# Editing a nanobody against a RelE/ParE family toxin

Our target was a type II toxin-antitoxin system RelE/ParE family toxin from a Planctomycetaceae bacterium.

Target sequence: MPKPIRLRPEAVAEATEARKWYEERSEAAAIGFLESLKDAFSQIEQRSGSHPVYDDPLRVVVLKKYPYIVLYRELADETEIVAIAHGRRKPGYWSDRLNQ

Starting nanobody, numbered sequentially along the chain: QVQLVESGGGLVQAGGSLRLSCAASGYTSSLQSIGWFRQAPGKEREGVAAMLLFGDIPLYADSVKGRFTISRDKGKNTVYLQMDSLKPEDTATYYCAANSVIFSLSTADHWGQGTQVTVSS

A model of the two together, with the target as the first chain:
């Protein structure tokens, strides 16, 4: 059975902020962003071990047509989305999230 | 406390439609999805549709895609399941469910009492 996928609160906030940013500029862009996230979550659900290791234990899915990456890790009973990060953010800013 | 109250179940002939409602209250900051599961007699409870709360993104099981539509009225904290083109195999108890994960096929953190949907041939 596929493991449940859970977003960290920080990743929820990041997705929400990105959605709002696109909504203020283009409703179509916001819809496209959310569809890209949905597709990324589906890819992780189907093939969680197949995506590139970004920085152990993190794996990465790059969003099509949006400058965001989805960083996740496999835990015993769930898959955790650690960050939904804009490509211009400082690499590794999520590192404290891994200690929890 | 999260509270979920389903309504709208009933008896309908194959090819017919029903609309289920879930009145939800007591949301916590940890919830990521709200949606519907169903359980037919002798079968395991299975996920049918879910709404991701941060963007109102609908997800569907393959068996119901194109026939069922999940929607949400944010003003009333109500989640709906519009069920069209119903088949006898859709006969089940339907549960509203709230979850701290965006995807699970078999479990949730909070459950409603269930509403019966019976589809006659």
């Amino acid at each position: 059975m596929p493991k449940p996928i859970r977003l960290r609160p920080e990743a929820v906030a990041e997705a929400t902020e990105a959605r709002k940013w696109y909504e203020e500029r283009s409703e179509a862009a916001a819809i496209g962003f959310l569809e890209s996230l949905k597709d990324a979550f589906s890819q992780i659900e189907q093939r969680s071990g197949s995506h590139p290791v970004y920085d152990d234990p993190l794996r990465v899915v790059v969003l099509k047509k949006y400058p965001y990456i989805v960083l996740y890790r496999e835990l015993a009973d769930e898959t955790e989305i650690v960050a939904i990060a804009h490509g211009r953010r400082k690499p590794g800013y999520w590192s404290d999230r891994l200690n929890q | 406390q999260v509270q979920l109250v389903e309504s709208g179940g009933g008896l309908v002939q194959a090819g017919g439609s029903l609309r289920l409602s879930c009145a939800a209250s007591g949301y916590t900051s940890s919830l990521q999805s709200i949606g519907w599961f169903r359980q037919a007699p002798g079968k395991e409870r299975e996920g049918v549709a879910a709404m991701l709360l941060f963007g109102d993104i609908p997800l569907y099981a393959d068996s119901v895609k194109g026939r069922f539509t999940i929607s949400r009225d944010k003003g009333k904290n109500t989640v709906y399941l519009q069920m069209d083109s119903l088949k006898p195999e859709d006969t089940a108890t339907y549960y509203c469910a709230a979850n701290s994960v965006i995807f699970s096929l078999s479990t949730a953190d909070h459950w409603g009492q269930g509403t019966q949907v019976t589809v006659s041939s």

Every structure and binding effect here was computed rather than measured.

## CDR2 and the target's helical face

We begin with L52M, in the binder's CDR2. The starting design could not be placed reliably on the target, so L52 had no contacts we could trust. Under L52M, predicted binding was far better. The complex now had a defined arrangement, with M52 resting against target F41. Methionine is unbranched and flexible, which probably let it fit against the aromatic ring in a way leucine could not. This variant became the parent, the design on which further edits were made.

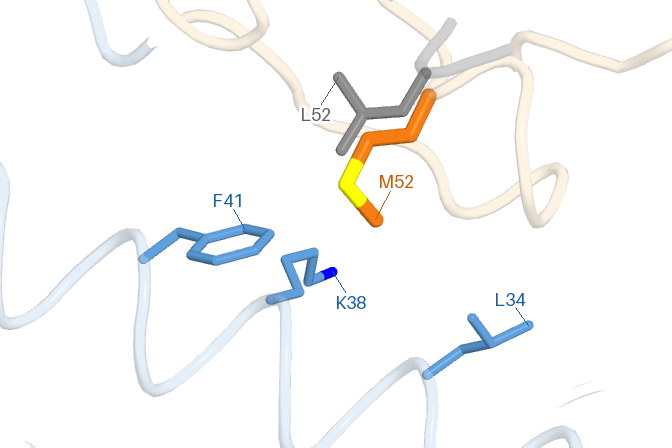
L52M near target L34, K38 and F41, with the old side chain in gray, the new one in orange and target residues in blue. In every panel, a dashed line is a polar contact in that particular model; the discussion ignores those that don't recur across predictions.

Further along CDR2, the next trial was P58Q, at a proline whose backbone formed a hydrogen bond with target K38. Binding dropped, per the model, and the parent stayed. Q58 kept that bond, but binder F54 lost contact with target L34, and binder I57 with target E35. Proline's rigid ring may have been holding those neighbors in position.

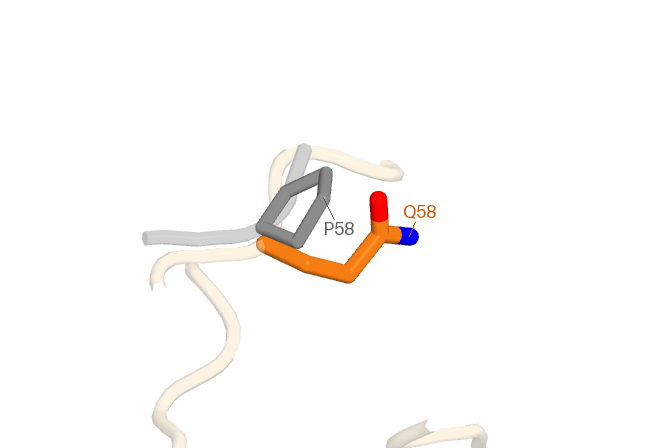
P58Q in the binder, with no target residue close enough to be drawn.

## CDR3 and the target's strand

I102L took us to CDR3. Binder I102 made a backbone-to-backbone hydrogen bond with target I5 and lay against target L7 and F41. Relative to the parent, the edit was predicted to be detrimental. Leucine retained all of those contacts, while binder I57 came away from target E35. The local contacts did not explain the result, though isoleucine, which branches at the beta carbon, may better suit a backbone paired with a strand.

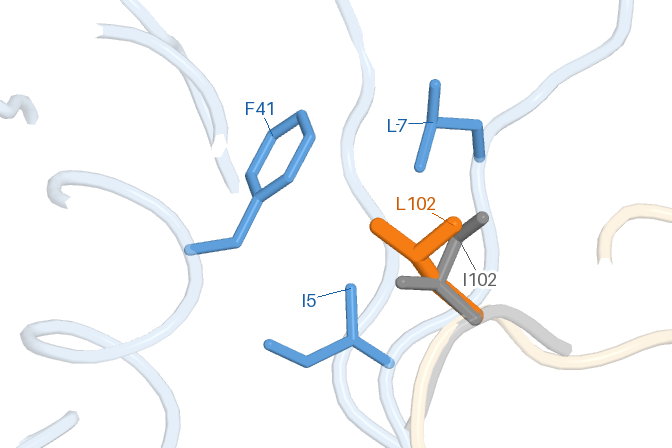
I102L beside target I5, L7 and F41.

Next door came V101H, at a valine that sat against target P4, I5 and R6. Binding-wise, the modelled variant was improved. Histidine preserved those contacts and added a hydrogen bond to target E78, and binder M52 picked up target L34. The likely advantage was a ring that could cover the same surface while offering a polar nitrogen to the nearby carboxylate. V101H joined L52M in the parent.

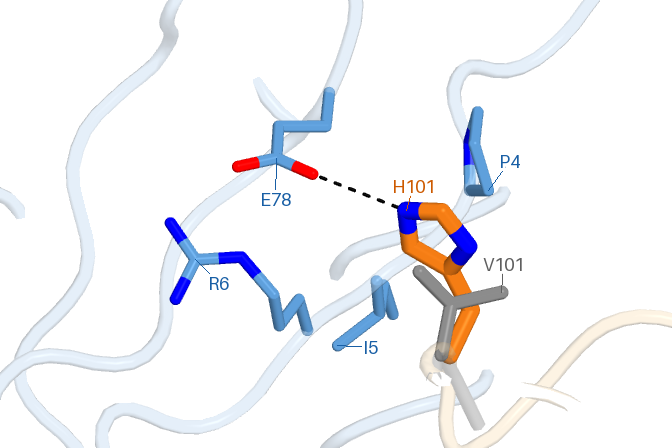
V101H among target P4, I5, R6 and E78.

## Around target R19, L34 and the strand

Back in CDR2, G55I replaced a glycine that only grazed target R19 and L34. Under this edit, computed binding was worse. I55 settled against target A15, R19 and L34, but binder M52 and F54 both lost target L34, and binder I57 lost target E35. The added bulk seems to have made its own contacts at its neighbors' expense.

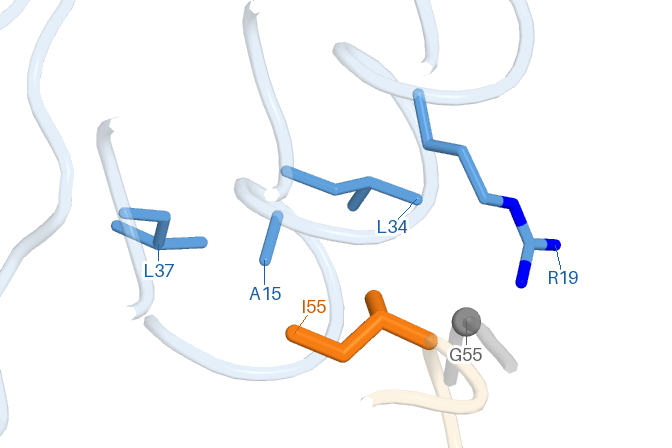
G55I with target A15, R19, L34 and L37.

The following trial was S100T, at a CDR3 serine in faint contact with target R6. Binding fell, according to the model. Threonine also just brushed R6, and binder M52 slipped off target L34. Those changes offered little explanation, though the extra methyl group might have nudged the loop.

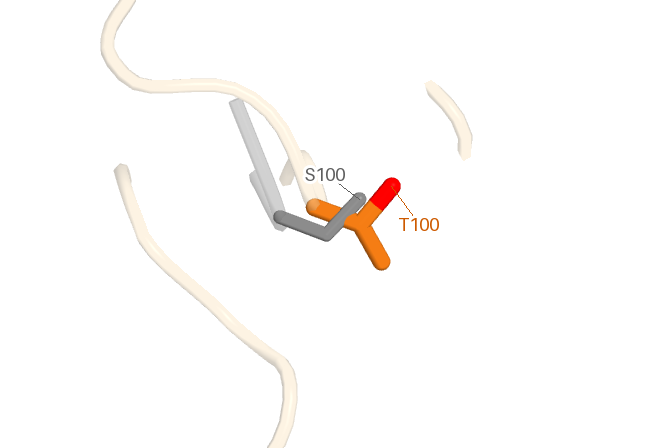
S100T in the binder, with no target residue near enough to show.

Then came F54I in CDR2. The phenylalanine lay against target L7, A15 and L34, and its backbone hydrogen-bonded to target R19. Relative to the parent, the edit was predicted to be beneficial. I54 kept the R19 bond and the L34 contact but gave up L7 and A15, and binder M52 lost target L34. Notice that the favored design had shed contacts, so these alone did not explain the gain. Perhaps the smaller hydrophobic side chain fitted with less strain. F54I was carried forward alongside L52M and V101H.

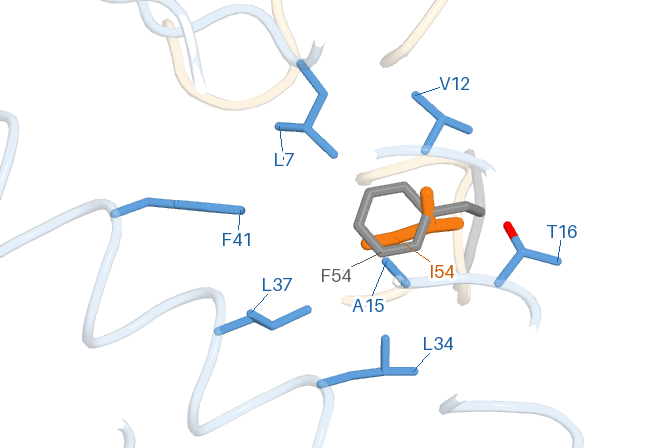
F54I surrounded by target residues including L7, V12, A15 and L34.

Q32I brought us to CDR1, where the glutamine leaned on target L7 and hydrogen-bonded to its backbone. Under Q32I, predicted binding was far worse. The binder no longer had a dependable placement, leaving no new contacts to inspect. An isoleucine side chain cannot form that hydrogen bond, which suggests that the glutamine amide helped to locate the nanobody on the strand.

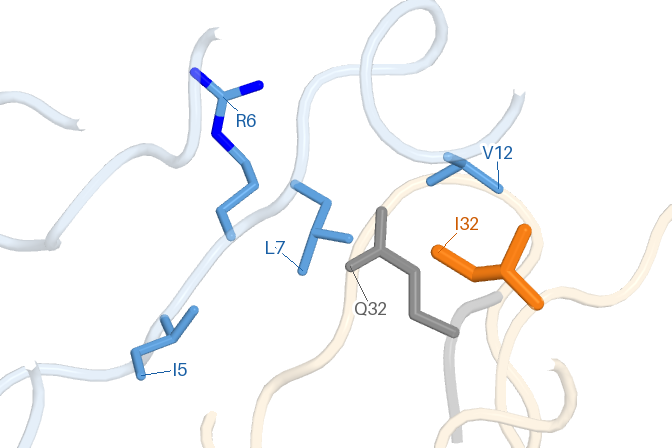
Q32I next to target I5, R6, L7 and V12.

## The CDR2 turn

D56G removed a binder aspartate that had no lasting contact with the target. Binding dropped, per the model. G56 lightly touched target L34 and binder L59 gained target K38, but binder I57 lost target L34 and binder F103 lost target I5. Glycine's extra freedom may have loosened the turn and shifted the residues that did meet the target.

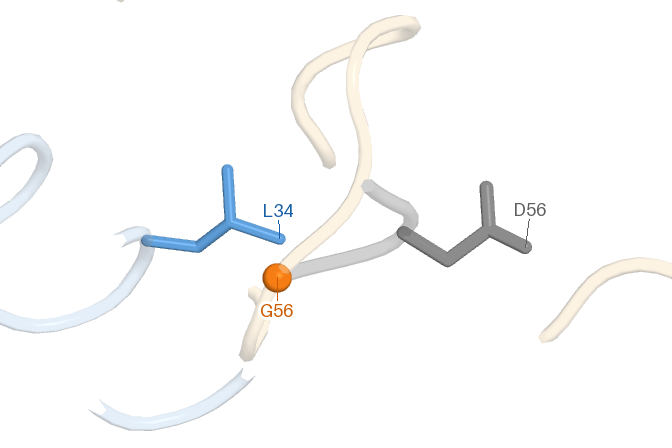
D56G near target L34, with the old binder laid onto the new pose.

G55I then returned, on a parent that now carried I54. As before, the glycine only skimmed target R19 and L34. Against this parent, the edit was predicted to be strongly detrimental. I55 met target L34, while binder I54 traded its R19 bond and L34 contact for target V12, and binder M52 left target F41. Both trials suggested that this turn needed glycine's small size, or the backbone angles it allows.

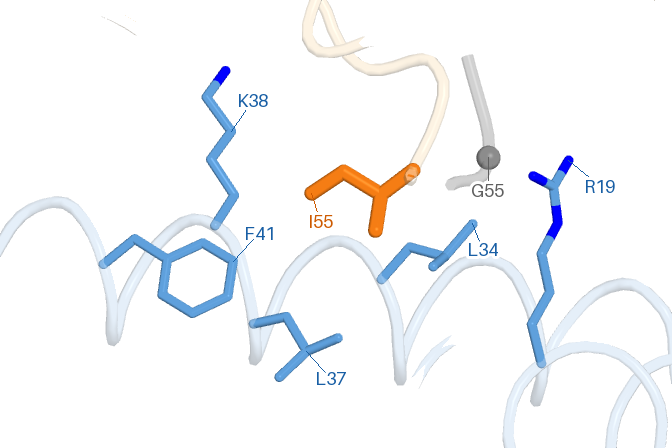
G55I with target R19, L34, L37, K38 and F41.

## CDR3, the base of CDR1 and the patch around target F41

In CDR3, S104G removed a serine side chain that rested on target P4. Binding-wise, the modelled variant was greatly impaired. Glycine made no persistent contact with the target. The lost packing probably mattered, and so might the added flexibility right beside the segment paired with the target's strand.

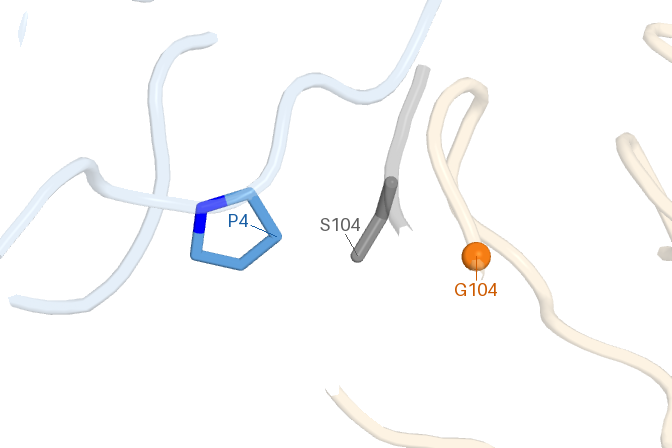
S104G beside target P4.

I102L also came up again, now with H101 and I54 in the parent. Here I102 touched target I5, L7 and F41 and shared a backbone hydrogen bond with I5. Under the edit, computed binding was far worse. Leucine once more kept the local contacts, but binder F103 lost target S42 and E45, and binder I54 lost target L34. Moving the side-chain branch by one carbon apparently changed how the surrounding interface sat.

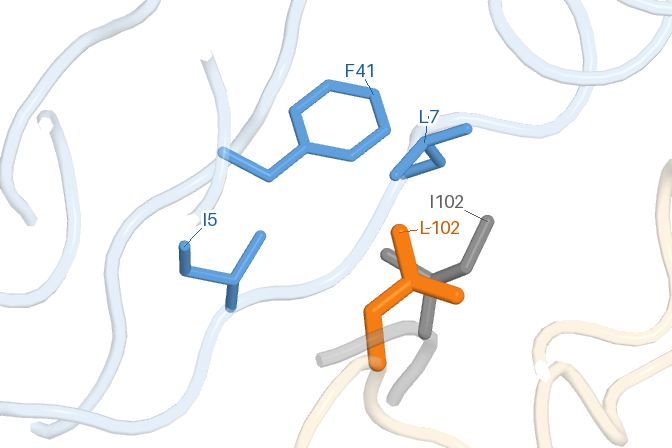
I102L against target I5, L7 and F41.

The next trial was I34M, at a CDR1 isoleucine of the binder that made no consistent target contact. Binding fell sharply, per the model. M34 did not engage the target either, yet binder I54 exchanged target L34 for A15, binder P58 lost its bond to target K38, and binder F103 stopped packing against target I5. This position usually points into a nanobody's core, so the edit may have disturbed the support beneath the loops.

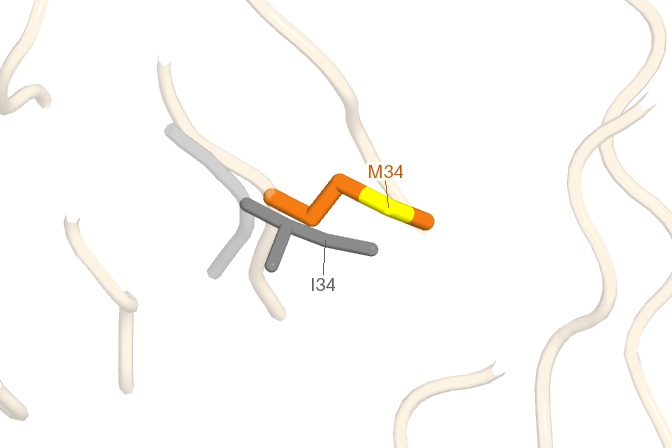
I34M in the binder, with no target residue within drawing distance.

F103V changed a CDR3 residue that spanned strand and helix. It touched target I5, K38, F41, S42 and E45, and its backbone hydrogen-bonded to that of I5. Relative to the parent, the edit was expected to be highly detrimental. Valine held no stable target contact, not even the backbone bond, and binder I54 lost target L34. The large ring probably reached across a gap that valine could not, steadying the backbone pairing as it did so.

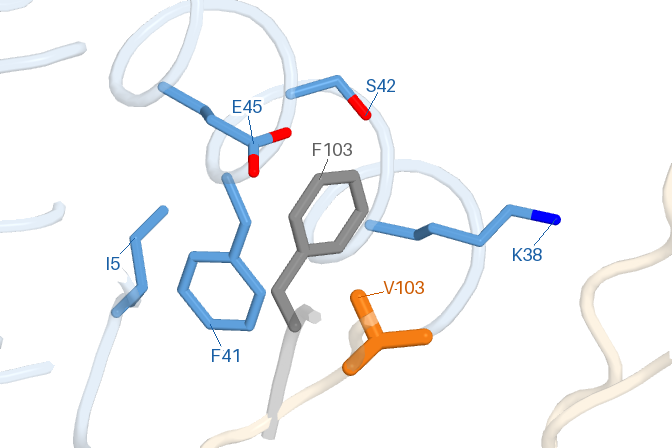
F103V with target I5, K38, F41, S42 and E45.

I102F put an aromatic ring in place of the isoleucine that paired with the backbone of target I5 and lay against I5, L7 and F41. Binding-wise, the variant was severely impaired in the prediction. F102 retained those contacts, but binder M52 lost target F41, binder F103 lost its packing on target I5, and binder I54 moved from target L34 to V12. The ring may have crowded its neighbors and, like leucine, it lacked isoleucine's beta branch.

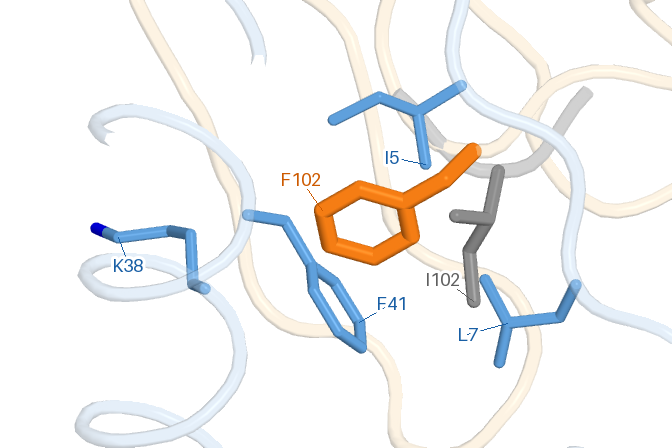
I102F among target I5, L7, K38 and F41.

M52I revisited the CDR2 methionine that rested on target F41. Binding dropped steeply, per the model. As with leucine at the start, no reliable arrangement of the complex emerged. All three residues are hydrophobic and similar in size, so methionine's flexible, unbranched shape was the likely difference.

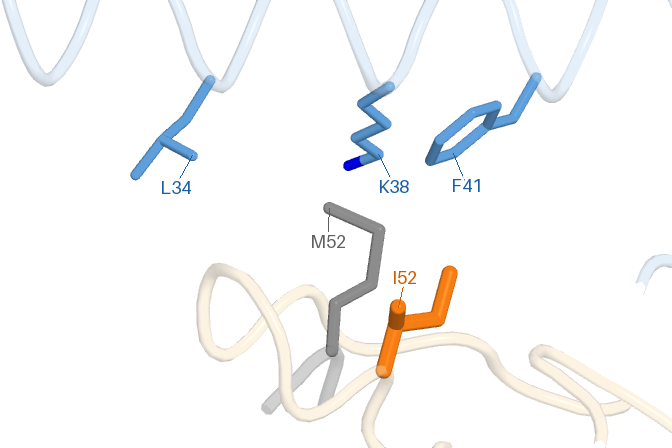
M52I near target L34, K38 and F41.

## The interface as a whole

The best design carried L52M, F54I and V101H. It had a confidently modelled interface and was predicted to bind far better than the starting nanobody.

Final sequence: QVQLVESGGGLVQAGGSLRLSCAASGYTSSLQSIGWFRQAPGKEREGVAAMMLIGDIPLYADSVKGRFTISRDKGKNTVYLQMDSLKPEDTATYYCAANSHIFSLSTADHWGQGTQVTVSS

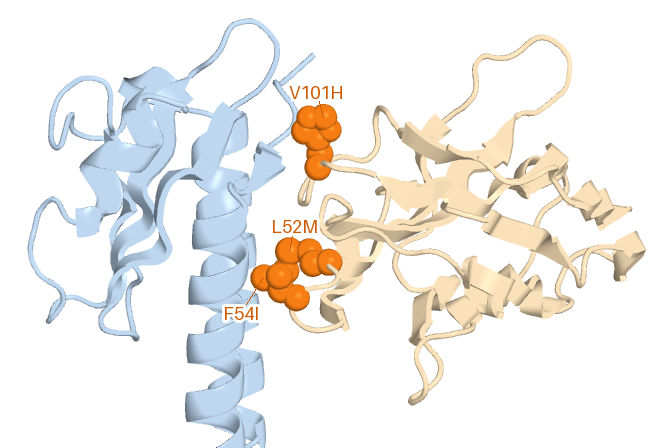
The whole final complex, with the target in pale blue, the binder in pale orange and the side chains changed by L52M, F54I and V101H as orange spheres.

So what did this target want from a binder? Along its strand, the predictions favored backbone pairing with target I5 through binder positions 102 and 103, with beta-branched isoleucine at 102 and a large aromatic ring at 103. They also favored histidine at 101 to reach target E78, serine at 104 against target P4, and glutamine at 32 to bond with the backbone of target L7.

On the helical face, they favored flexible methionine at binder position 52 against target F41, and isoleucine over phenylalanine at 54 against target L34. The backbones of binder I54 and P58 bonded to target R19 and K38, respectively. Binder I57, never itself edited, lay across target L34, E35 and K38.

The predictions argued against branched side chains at binder position 52, bulk at 55, leucine or phenylalanine at 102, a small residue at 103, and giving up the amide at 32 or the proline at 58. They also disfavored glycine at 56 or 104, methionine at 34 and threonine at 100, a reminder that even residues with little or no target contact may help hold an interface in shape.